# Substitutions in a nanobody designed against a heat-shock protein

The target was a heat-shock protein from Aeromonadaceae.

Target sequence, possibly a single domain: MKKSFAVLLTVLLAGCSAGEQQDSMSAGTEVMTVTVGPQQADCVGVGPMKCLVVDGQLFYDRISGFEFEPGYQQTLQIERRQRFTPDNAPADASLYQYRLLQVLGKQKVMP

Starting nanobody, numbered sequentially rather than by an antibody scheme: QVQLVESGGGVVQPGRSLRLSCAASGSSFSIELMGWYRQAPGKQRELVASITSSSGRTNYADSVKGRFTISRDNSKNTMYLQMNSLKPEDTAVYYCYARVVGSSSSGLRPDFHYWGQGTQVTVSS

The predicted pose of the binder on its target:
């Protein structure tokens, strides 16, 4: 006798209008995916320093919450926030700051 | 890539003036800010003056306010530091500095920092 599958239609989200704030935070804040290389490079900021290599370029800024590991390429989701406009920045300050949201991947790289 | 070449350093007596120049070349990036730093023997490098490209807003160290004037000639990619009423404590190597903010397809806005090789300023009797 007949097979009856009750297809339970998925529960729709119960109309939670938890305040939409995306419109008000578009300026100066952006989320992106980047790749950090397995080695740091020598660079010169105010004095000699080590830089991350991010997307194949020297990257003078820090990524807050990220710990560099020699020998590993890491794929990160990060947030960029604008700290200063060109007109109000201190001379030796970066205009942007970055923080780690999530490590998406980590791969050991042979030298 | 930006290359910076300083000129105008020398030896002068206290109370005299010097004018430093910094020529920027080889840049396909917009220079967002230029400035002068100095380093005396045994001291850390310190900001002297800076100027933004967009508005020409200036910033000065307290020790040089009223004596030094920074300016920029955008048509020549050249920055100047007019140093008046020089004092022995102004003796240092003066470095030209430029900040360039780049972009990438991932959305990075990397800050690039370029330095000149420095020019010596000596103020002594």

All structures and binding effects described here were predicted by computation, and are presumably sensible estimates rather than measurements.

Trial 1. The starting design, as the first parent, received two substitutions: Ser50 to Thr in CDR2 and Ser106 to Thr in CDR3. Ser50 had grazed target Ala91, and Ser106 had no consistent partner. Modeling suggested that the binder lost much of its affinity. The variant could not be placed reliably on the target, and the sparse original contacts did not explain why two added methyl groups cost so much.

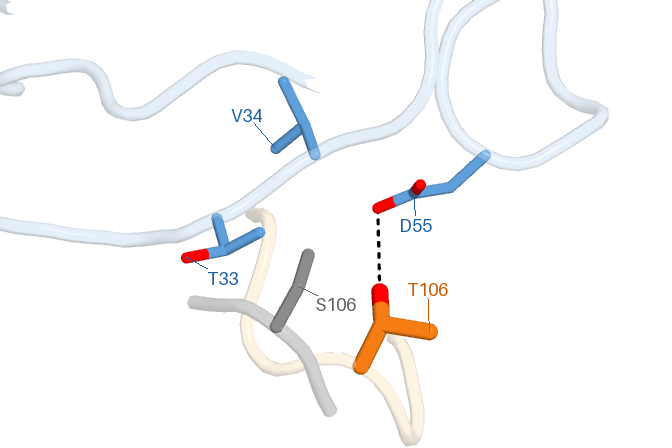
Binder Ser106 to Thr, with the old side chain in gray, the new one in orange, and target Thr33, Val34 and Asp55 in blue. Each close-up shows one of several predicted models, with close polar atoms joined by dashes; the discussion ignores those that don't recur across predictions.

Trial 2. Binder Arg57 to Glu in CDR2 was paired with His113 to Gln in CDR3. Arg57 had rested against target Asp87 and hydrogen-bonded to its backbone, while His113 had lain against target Tyr60. The interface was predicted to become far weaker, and no dependable bound structure emerged. Glutamate may have been repelled by the target's aspartate, although losing the histidine ring could also have contributed.

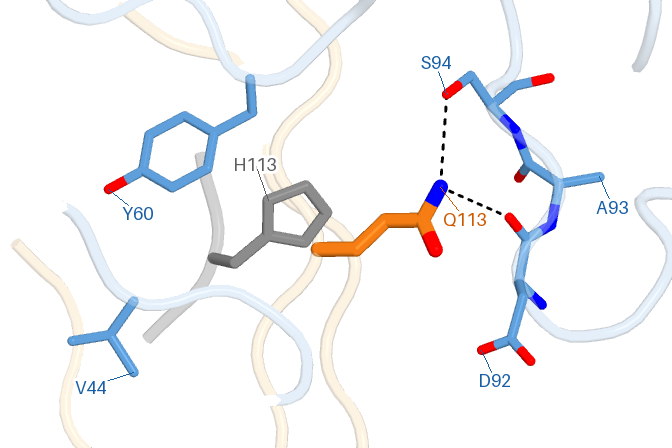
Binder His113 to Gln, shown with target Val44, Tyr60 and Asp92.

Trial 3. The binder's CDR2 received Ser50 to Ala and Ser54 to Lys. Ser50 had lightly touched target Ala91, and Ser54 had hydrogen-bonded to target Asp87. For this variant, the computed strength of binding shrank. Ala50 settled against target Ala91, but Lys54 only brushed the aspartate. An opposite charge on a long, flexible side chain may have been a poor exchange for a well-placed hydrogen bond.

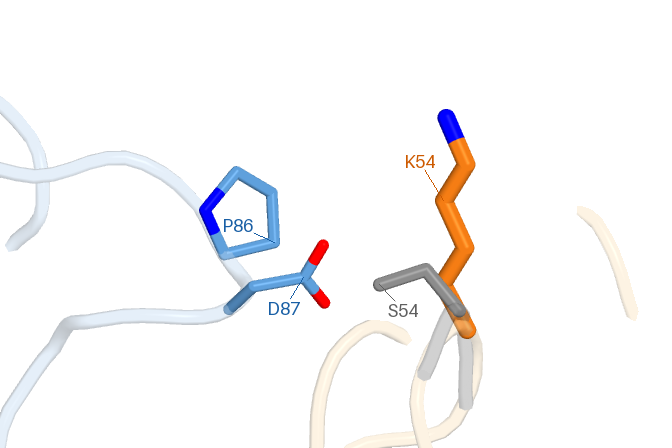
Binder Ser54 to Lys, beside target Pro86 and Asp87.

Trial 4. Leu108 to Phe and Pro110 to Tyr put two aromatic rings into the binder's CDR3. Leu108 had contacted target Met32, and Pro110 had contacted target Phe59. Set against the parent, the variant came out far behind in predicted affinity, with no trustworthy binding geometry. The rings may have been too bulky for this hydrophobic patch, or removing proline may have loosened the loop.

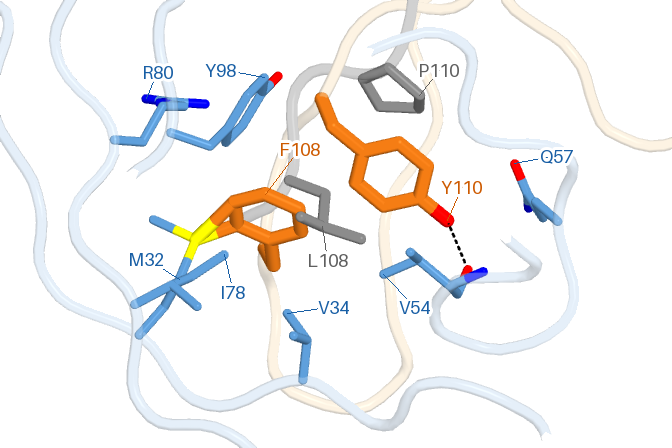
Binder Leu108 to Phe and Pro110 to Tyr, among target Met32, Val54, Ile78 and Tyr98.

Trial 5. Binder Ser54 to Phe in CDR2 was combined with Arg109 to Asn in CDR3. The serine had hydrogen-bonded to target Asp87, whereas the arginine had scarcely reached target Arg80. Relative to the parent, the pair made the nanobody a much poorer binder in the model. Its placement was uncertain. Phenylalanine cannot replace a hydroxyl's hydrogen bond, which offered one possible cause, but the two effects could not be separated.

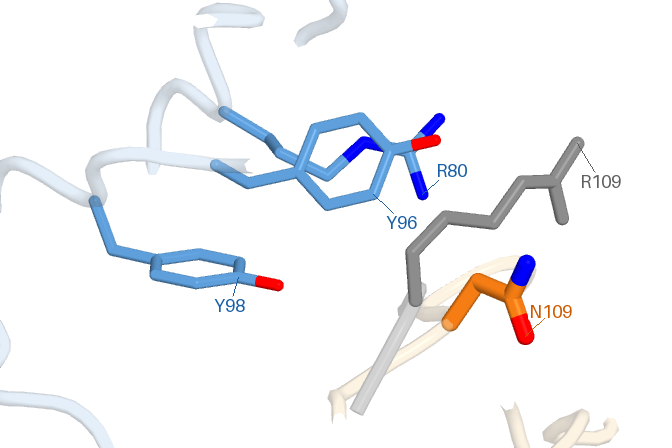
Binder Arg109 to Asn, with target Arg80, Tyr96 and Tyr98.

Trial 6. Leu108 to Phe and Arg109 to Tyr altered neighbors in the binder's CDR3, the first previously against target Met32 and the second at the edge of target Arg80. Predicted binding versus the parent was far weaker, and the new contacts could not be established. Both variants containing Phe108 had now fared badly, suggesting limited room for a rigid ring, though neither tested it alone.

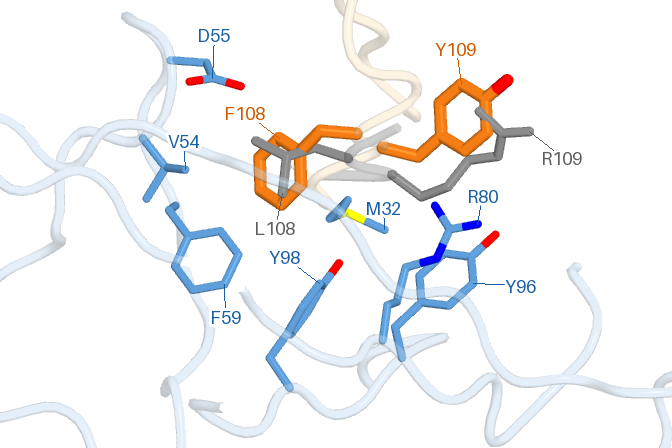
Binder Leu108 to Phe and Arg109 to Tyr, with target Met32, Phe59, Arg80 and Tyr96.

Trial 7. Val101 to His and Ser106 to Tyr were made in the binder's CDR3. Val101 had leaned on target Leu95, and Ser106 had lacked a stable contact. Modeling suggested a large loss of affinity and gave no convincing complex. A polar imidazole may have matched the target's leucine less well than a compact, nonpolar valine did.

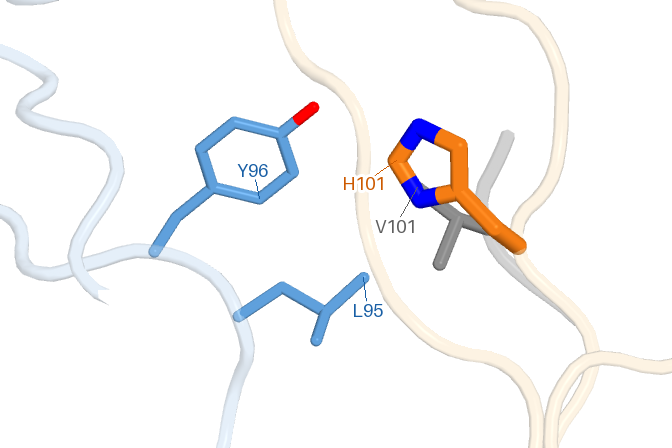
Binder Val101 to His, near target Leu95 and Tyr96.

Trial 8. Binder Thr58 to Ile in CDR2 accompanied Arg99 to Lys in CDR3. Thr58 had made no lasting contact, while Arg99 had hydrogen-bonded to the backbone of target Pro90, Ala91 and Ala93. The interface was predicted to become stronger, and this variant became the parent. Ile58 remained unengaged, and of the three backbone partners Lys99 kept only Ala93. Elsewhere, binder Tyr37 met target Val46, binder Arg109 hydrogen-bonded to target Tyr96, and binder His113 replaced Trp115 against target Gly45. The benefit may therefore have come from a resettling of the wider interface, attributable to neither substitution alone.

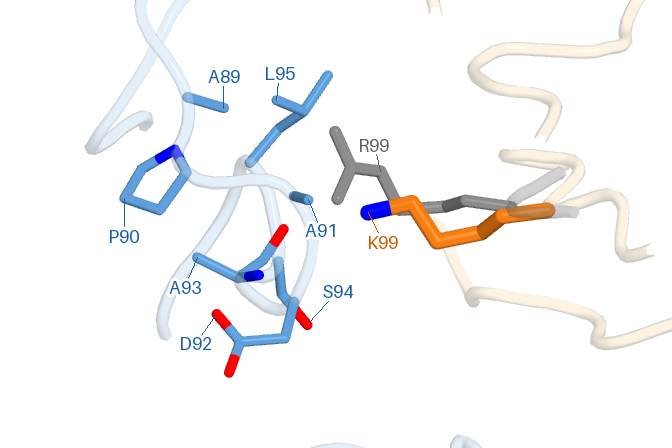
Binder Arg99 to Lys, with target residues Ala89 through Leu95.

Trial 9. Asp111 to His was a single substitution in the binder's CDR3. Asp111 had hydrogen-bonded to target Ser94 and sat near the negative charge of target Asp61. The computed strength of binding grew, and His111 was carried forward. It lay against target Tyr60 and Ser94. Binder Lys99 recovered its bonds to the backbone of target Pro90 and Ala91, and binder Thr52 its bond to target Asp87. A largely neutral ring probably relieved charge repulsion while supplying more surface for packing.

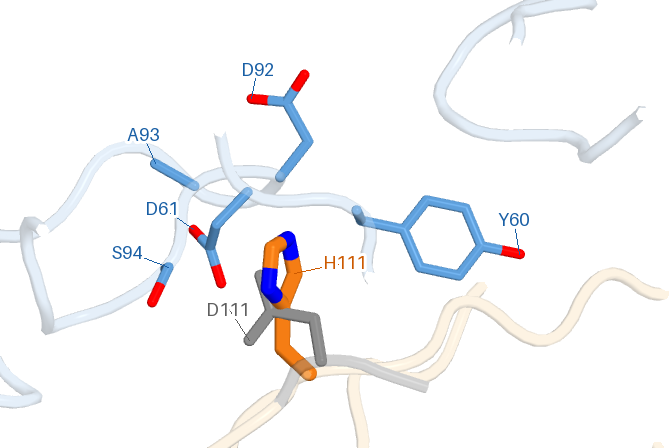
Binder Asp111 to His, with target Tyr60, Asp61 and Ser94.

Trial 10. Binder Ser54 to His was tried with Leu108 to Gln. In this parent, Ser54 only skimmed target Pro86 and Asp87, while Leu108 nestled among target Met32, Val34, Val54, Phe59 and Tyr98. The variant's predicted affinity came out far behind the parent's, and its bound position was unresolved. Placing a polar amide in such a hydrophobic pocket seemed the likelier cause, although His54 may have shared responsibility.

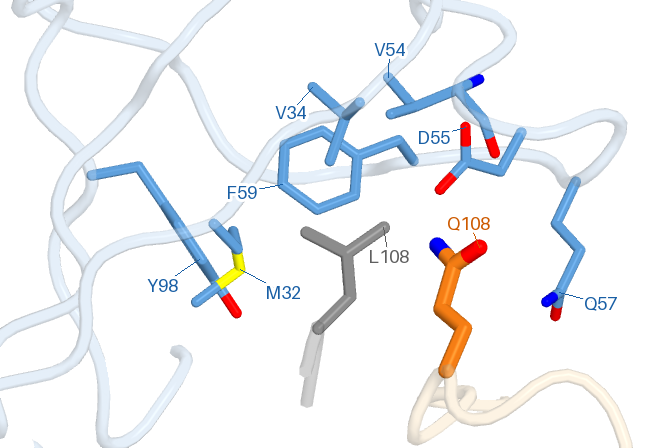
Binder Leu108 to Gln, with the variant overlaid on the parent's pose among target Met32, Val34, Val54, Phe59 and Tyr98.

Trial 11. The binder received Glu32 to Ala in CDR1 and Ser55 to Leu in CDR2. Glu32 had touched target Pro86 and Leu95, and Ser55 had hydrogen-bonded to target Asp87. Modeling suggested that the binder retained about the same affinity, and the parent was kept. Ala32 made no consistent contact. Leu55 hydrogen-bonded to the aspartate through its own backbone and packed against it, while binder Thr52 also gained packing there. These gains may have offset the CDR1 losses, or neither change mattered much.

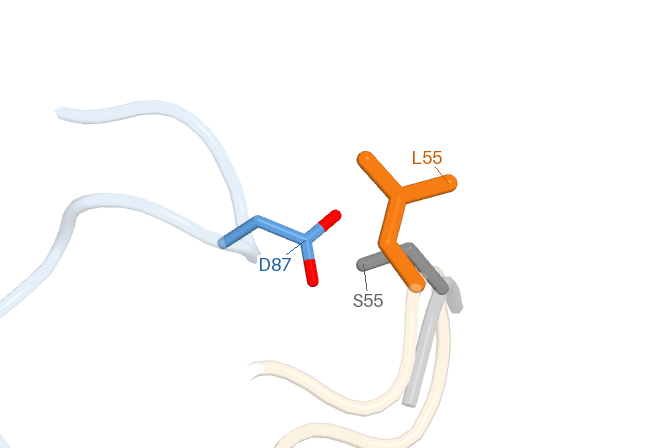
Binder Ser55 to Leu, beside target Asp87.

Trial 12. Binder Thr52 to Tyr in CDR2 was coupled with His111 to Asn. Thr52 had hydrogen-bonded to target Asp87, and His111 had rested on target Tyr60 and Ser94. The modeled interface became weaker. Tyr52 contacted target Pro86 and Ala89 and bonded to the Pro90 backbone, while binder Asn111 hydrogen-bonded to target Asp61 and Ser94. However, binder positions 52 and 55 both lost their hydrogen bonds to target Asp87, and framework Leu47 left target Ala91. The new contacts apparently did not repay these losses and that of the histidine ring.

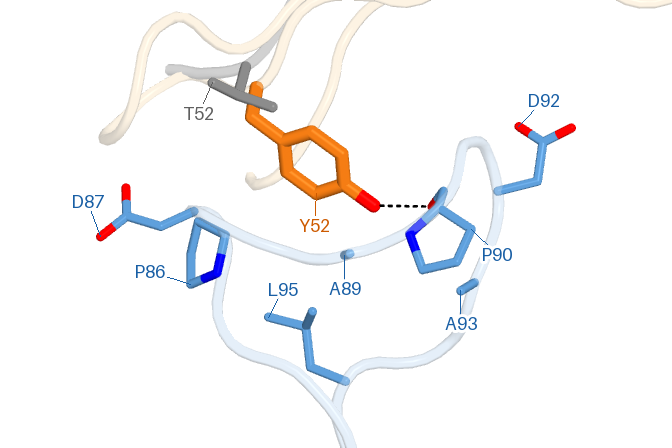
Binder Thr52 to Tyr, with target Pro86, Asp87, Ala89 and Pro90.

Trial 13. Ser55 to Gly and His111 to Ser made two binder residues smaller. Ser55 had hydrogen-bonded to target Asp87, and His111 had contacted target Tyr60 and Ser94. The predicted strength of binding declined. Gly55 had no stable partner, while Ser111 hydrogen-bonded to target Ser94 and, through its own backbone, to target Asp61. Binder Leu47, Lys99 and His113 lost packing against target Ala91 or Asp92. Reduced packing, the missing Ser55 hydroxyl, or both may have outweighed the new bonds.

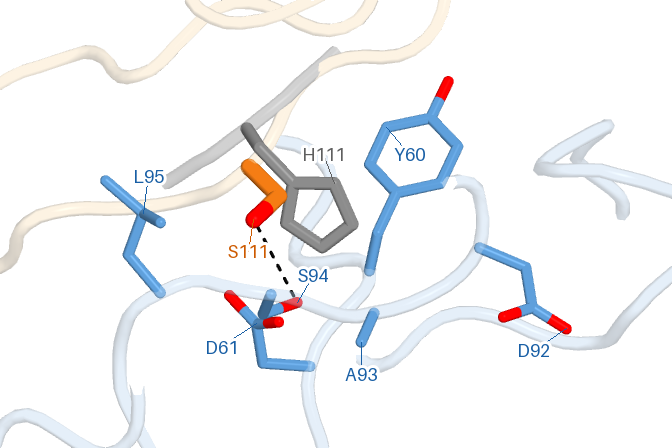
Binder His111 to Ser, with target Tyr60, Asp61 and Ser94.

Trial 14. Tyr97 to His, at the base of the binder's CDR3, replaced a ring in marginal contact with target Ala91 and Asp92. Relative to the parent, it made the nanobody a poorer predicted binder. His97 did not consistently reach the target. So slight a change in contacts hardly explained the result, though tyrosine may have helped support the loop.

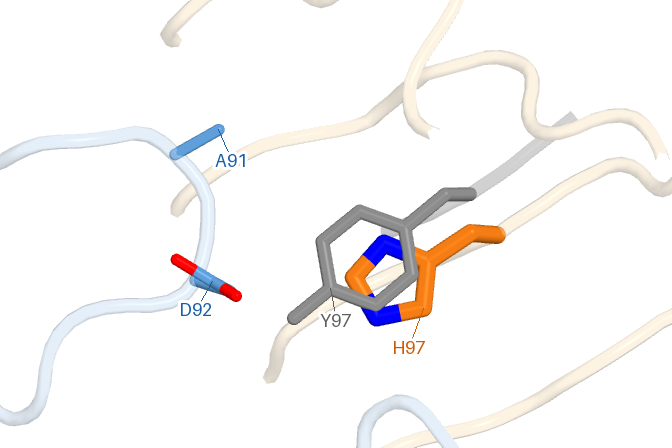
Binder Tyr97 to His, near target Ala91 and Asp92.

Trial 15. Binder Arg57 to Tyr was joined by His113 to Asn. Arg57 had lain against target Asp87, and His113 against target Gly45, Tyr60 and Asp92. Computed binding versus the parent was much weaker, with no reliable arrangement of the two proteins. As in trial 2, a positive charge beside the aspartate and a ring beside the target's tyrosine were removed together, and either loss could have been responsible.

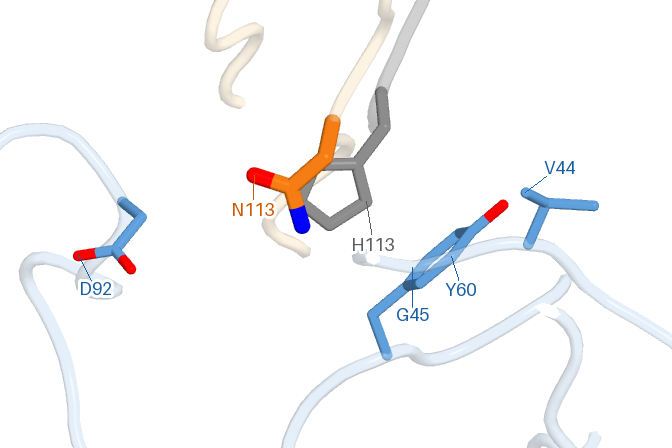
Binder His113 to Asn, with target Val44, Gly45, Tyr60 and Asp92.

Trial 16. The binder's CDR3 received Ser106 to Tyr and Gly107 to Lys. In this parent, Ser106 hydrogen-bonded to target Asp55, and the Gly107 backbone to target Arg80. Modeling suggested that the binder gained affinity, and both substitutions passed into the parent. Both bonds survived, while Tyr106 added packing against target Asp55 and Lys107 against target Met32. Binder Leu108 lost touch with target Val34 but gained a backbone hydrogen bond to target Tyr98, and binder His111 bonded to target Ser94 and the Leu95 backbone. The pair probably helped by adding contact surface without sacrificing polar bonds. Tyr106 was thus tolerated here, unlike the pair in trial 7, which cast suspicion on His101, although the parents differed.

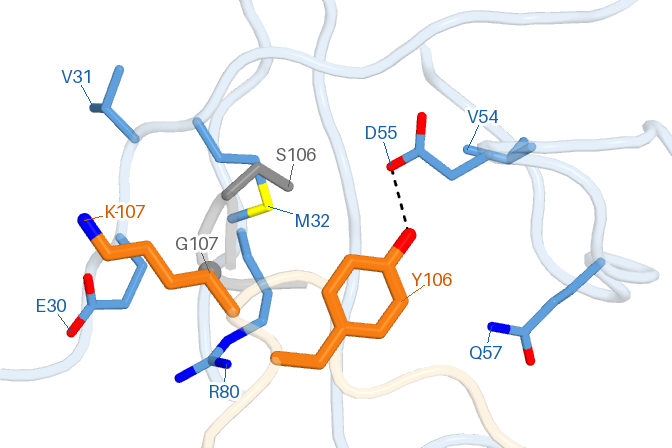
Binder Ser106 to Tyr and Gly107 to Lys, with the old binder overlaid on the new pose beside target Met32, Asp55 and Arg80.

Trial 17. Binder Ser55 to Tyr was combined with Phe112 to Glu in CDR3. Ser55 had hydrogen-bonded to target Asp87, and Phe112 had brushed target Gln57, Leu58 and Tyr60. The interface was predicted to become far weaker, leaving the binder's orientation in doubt. Glutamate may have been unwelcome near an acidic surface, or phenylalanine may have braced CDR3. Tyrosine might also have crowded a site that had accommodated leucine.

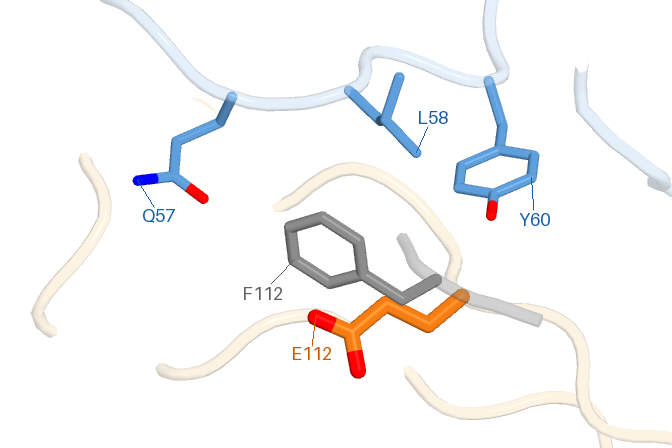
Binder Phe112 to Glu, with target Gln57, Leu58 and Tyr60.

Trial 18. Arg109 to Tyr and His113 to Ser were made in the binder's CDR3. Arg109 had packed against target Tyr96 and the like-charged Arg80, with its backbone bonded to target Tyr98. Binder His113 had touched target Tyr60 and Asp92. The computed strength of binding shrank sharply, and no credible complex was obtained. Arginine's fit may have been worth more than its repulsion cost, or serine may have been too small to replace histidine.

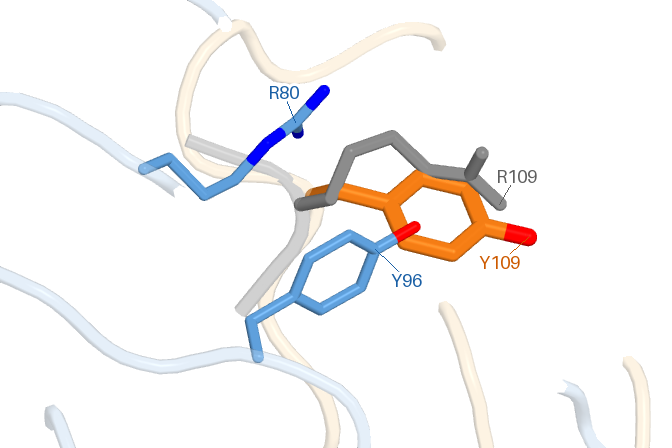
Binder Arg109 to Tyr, with target Arg80 and Tyr96.

The best design came from trial 16 and carried Thr58 to Ile, Arg99 to Lys, Ser106 to Tyr, Gly107 to Lys and Asp111 to His. It was predicted to bind far better than the starting nanobody, and its interface was modeled with confidence.

Final sequence: QVQLVESGGGVVQPGRSLRLSCAASGSSFSIELMGWYRQAPGKQRELVASITSSSGRINYADSVKGRFTISRDNSKNTMYLQMNSLKPEDTAVYYCYAKVVGSSSYKLRPHFHYWGQGTQVTVSS

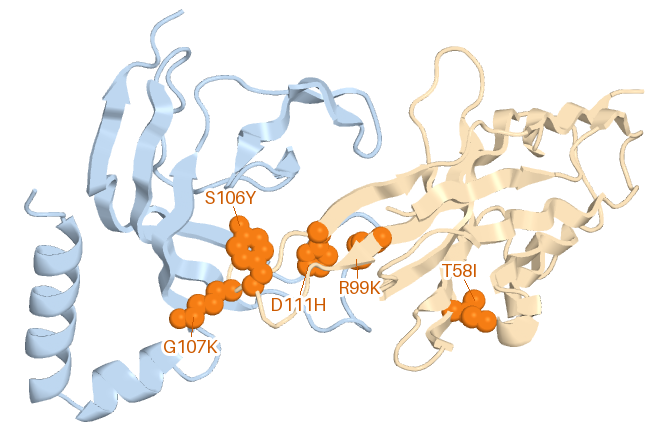
The whole final complex, with the target in pale blue, the binder in pale orange, and side chains that differ from the start as orange spheres.

The predictions favored an interface carried mainly by the binder's CDR3. Leu108 and Pro110 supplied aliphatic side chains to the hydrophobic patch formed by target Met32, Val54, Phe59 and Tyr98. Binder Tyr106, Lys107 and Arg109 combined large side chains with hydrogen bonds to target Asp55, Arg80 and Tyr98. The clearest isolated preference was for histidine over aspartate at binder position 111, near target Asp61. Binder Lys99 donated hydrogen bonds to the backbone of the target's Pro90 to Ala93 loop, and binder His113 set a ring against target Tyr60. In CDR2, the small hydroxyl residues Thr52 and Ser55 and the positive Arg57 surrounded target Asp87, while framework Trp115 covered target Val44 to Val46.

The predictions disfavored acidic residues near the target's aspartates and histidine in place of binder Tyr97. They also disfavored binders with an aromatic or polar residue at 108, a large residue at 52 or 54, or a replacement for Arg109 or His113. These last cautions were less certain, because each such substitution was tested only alongside another.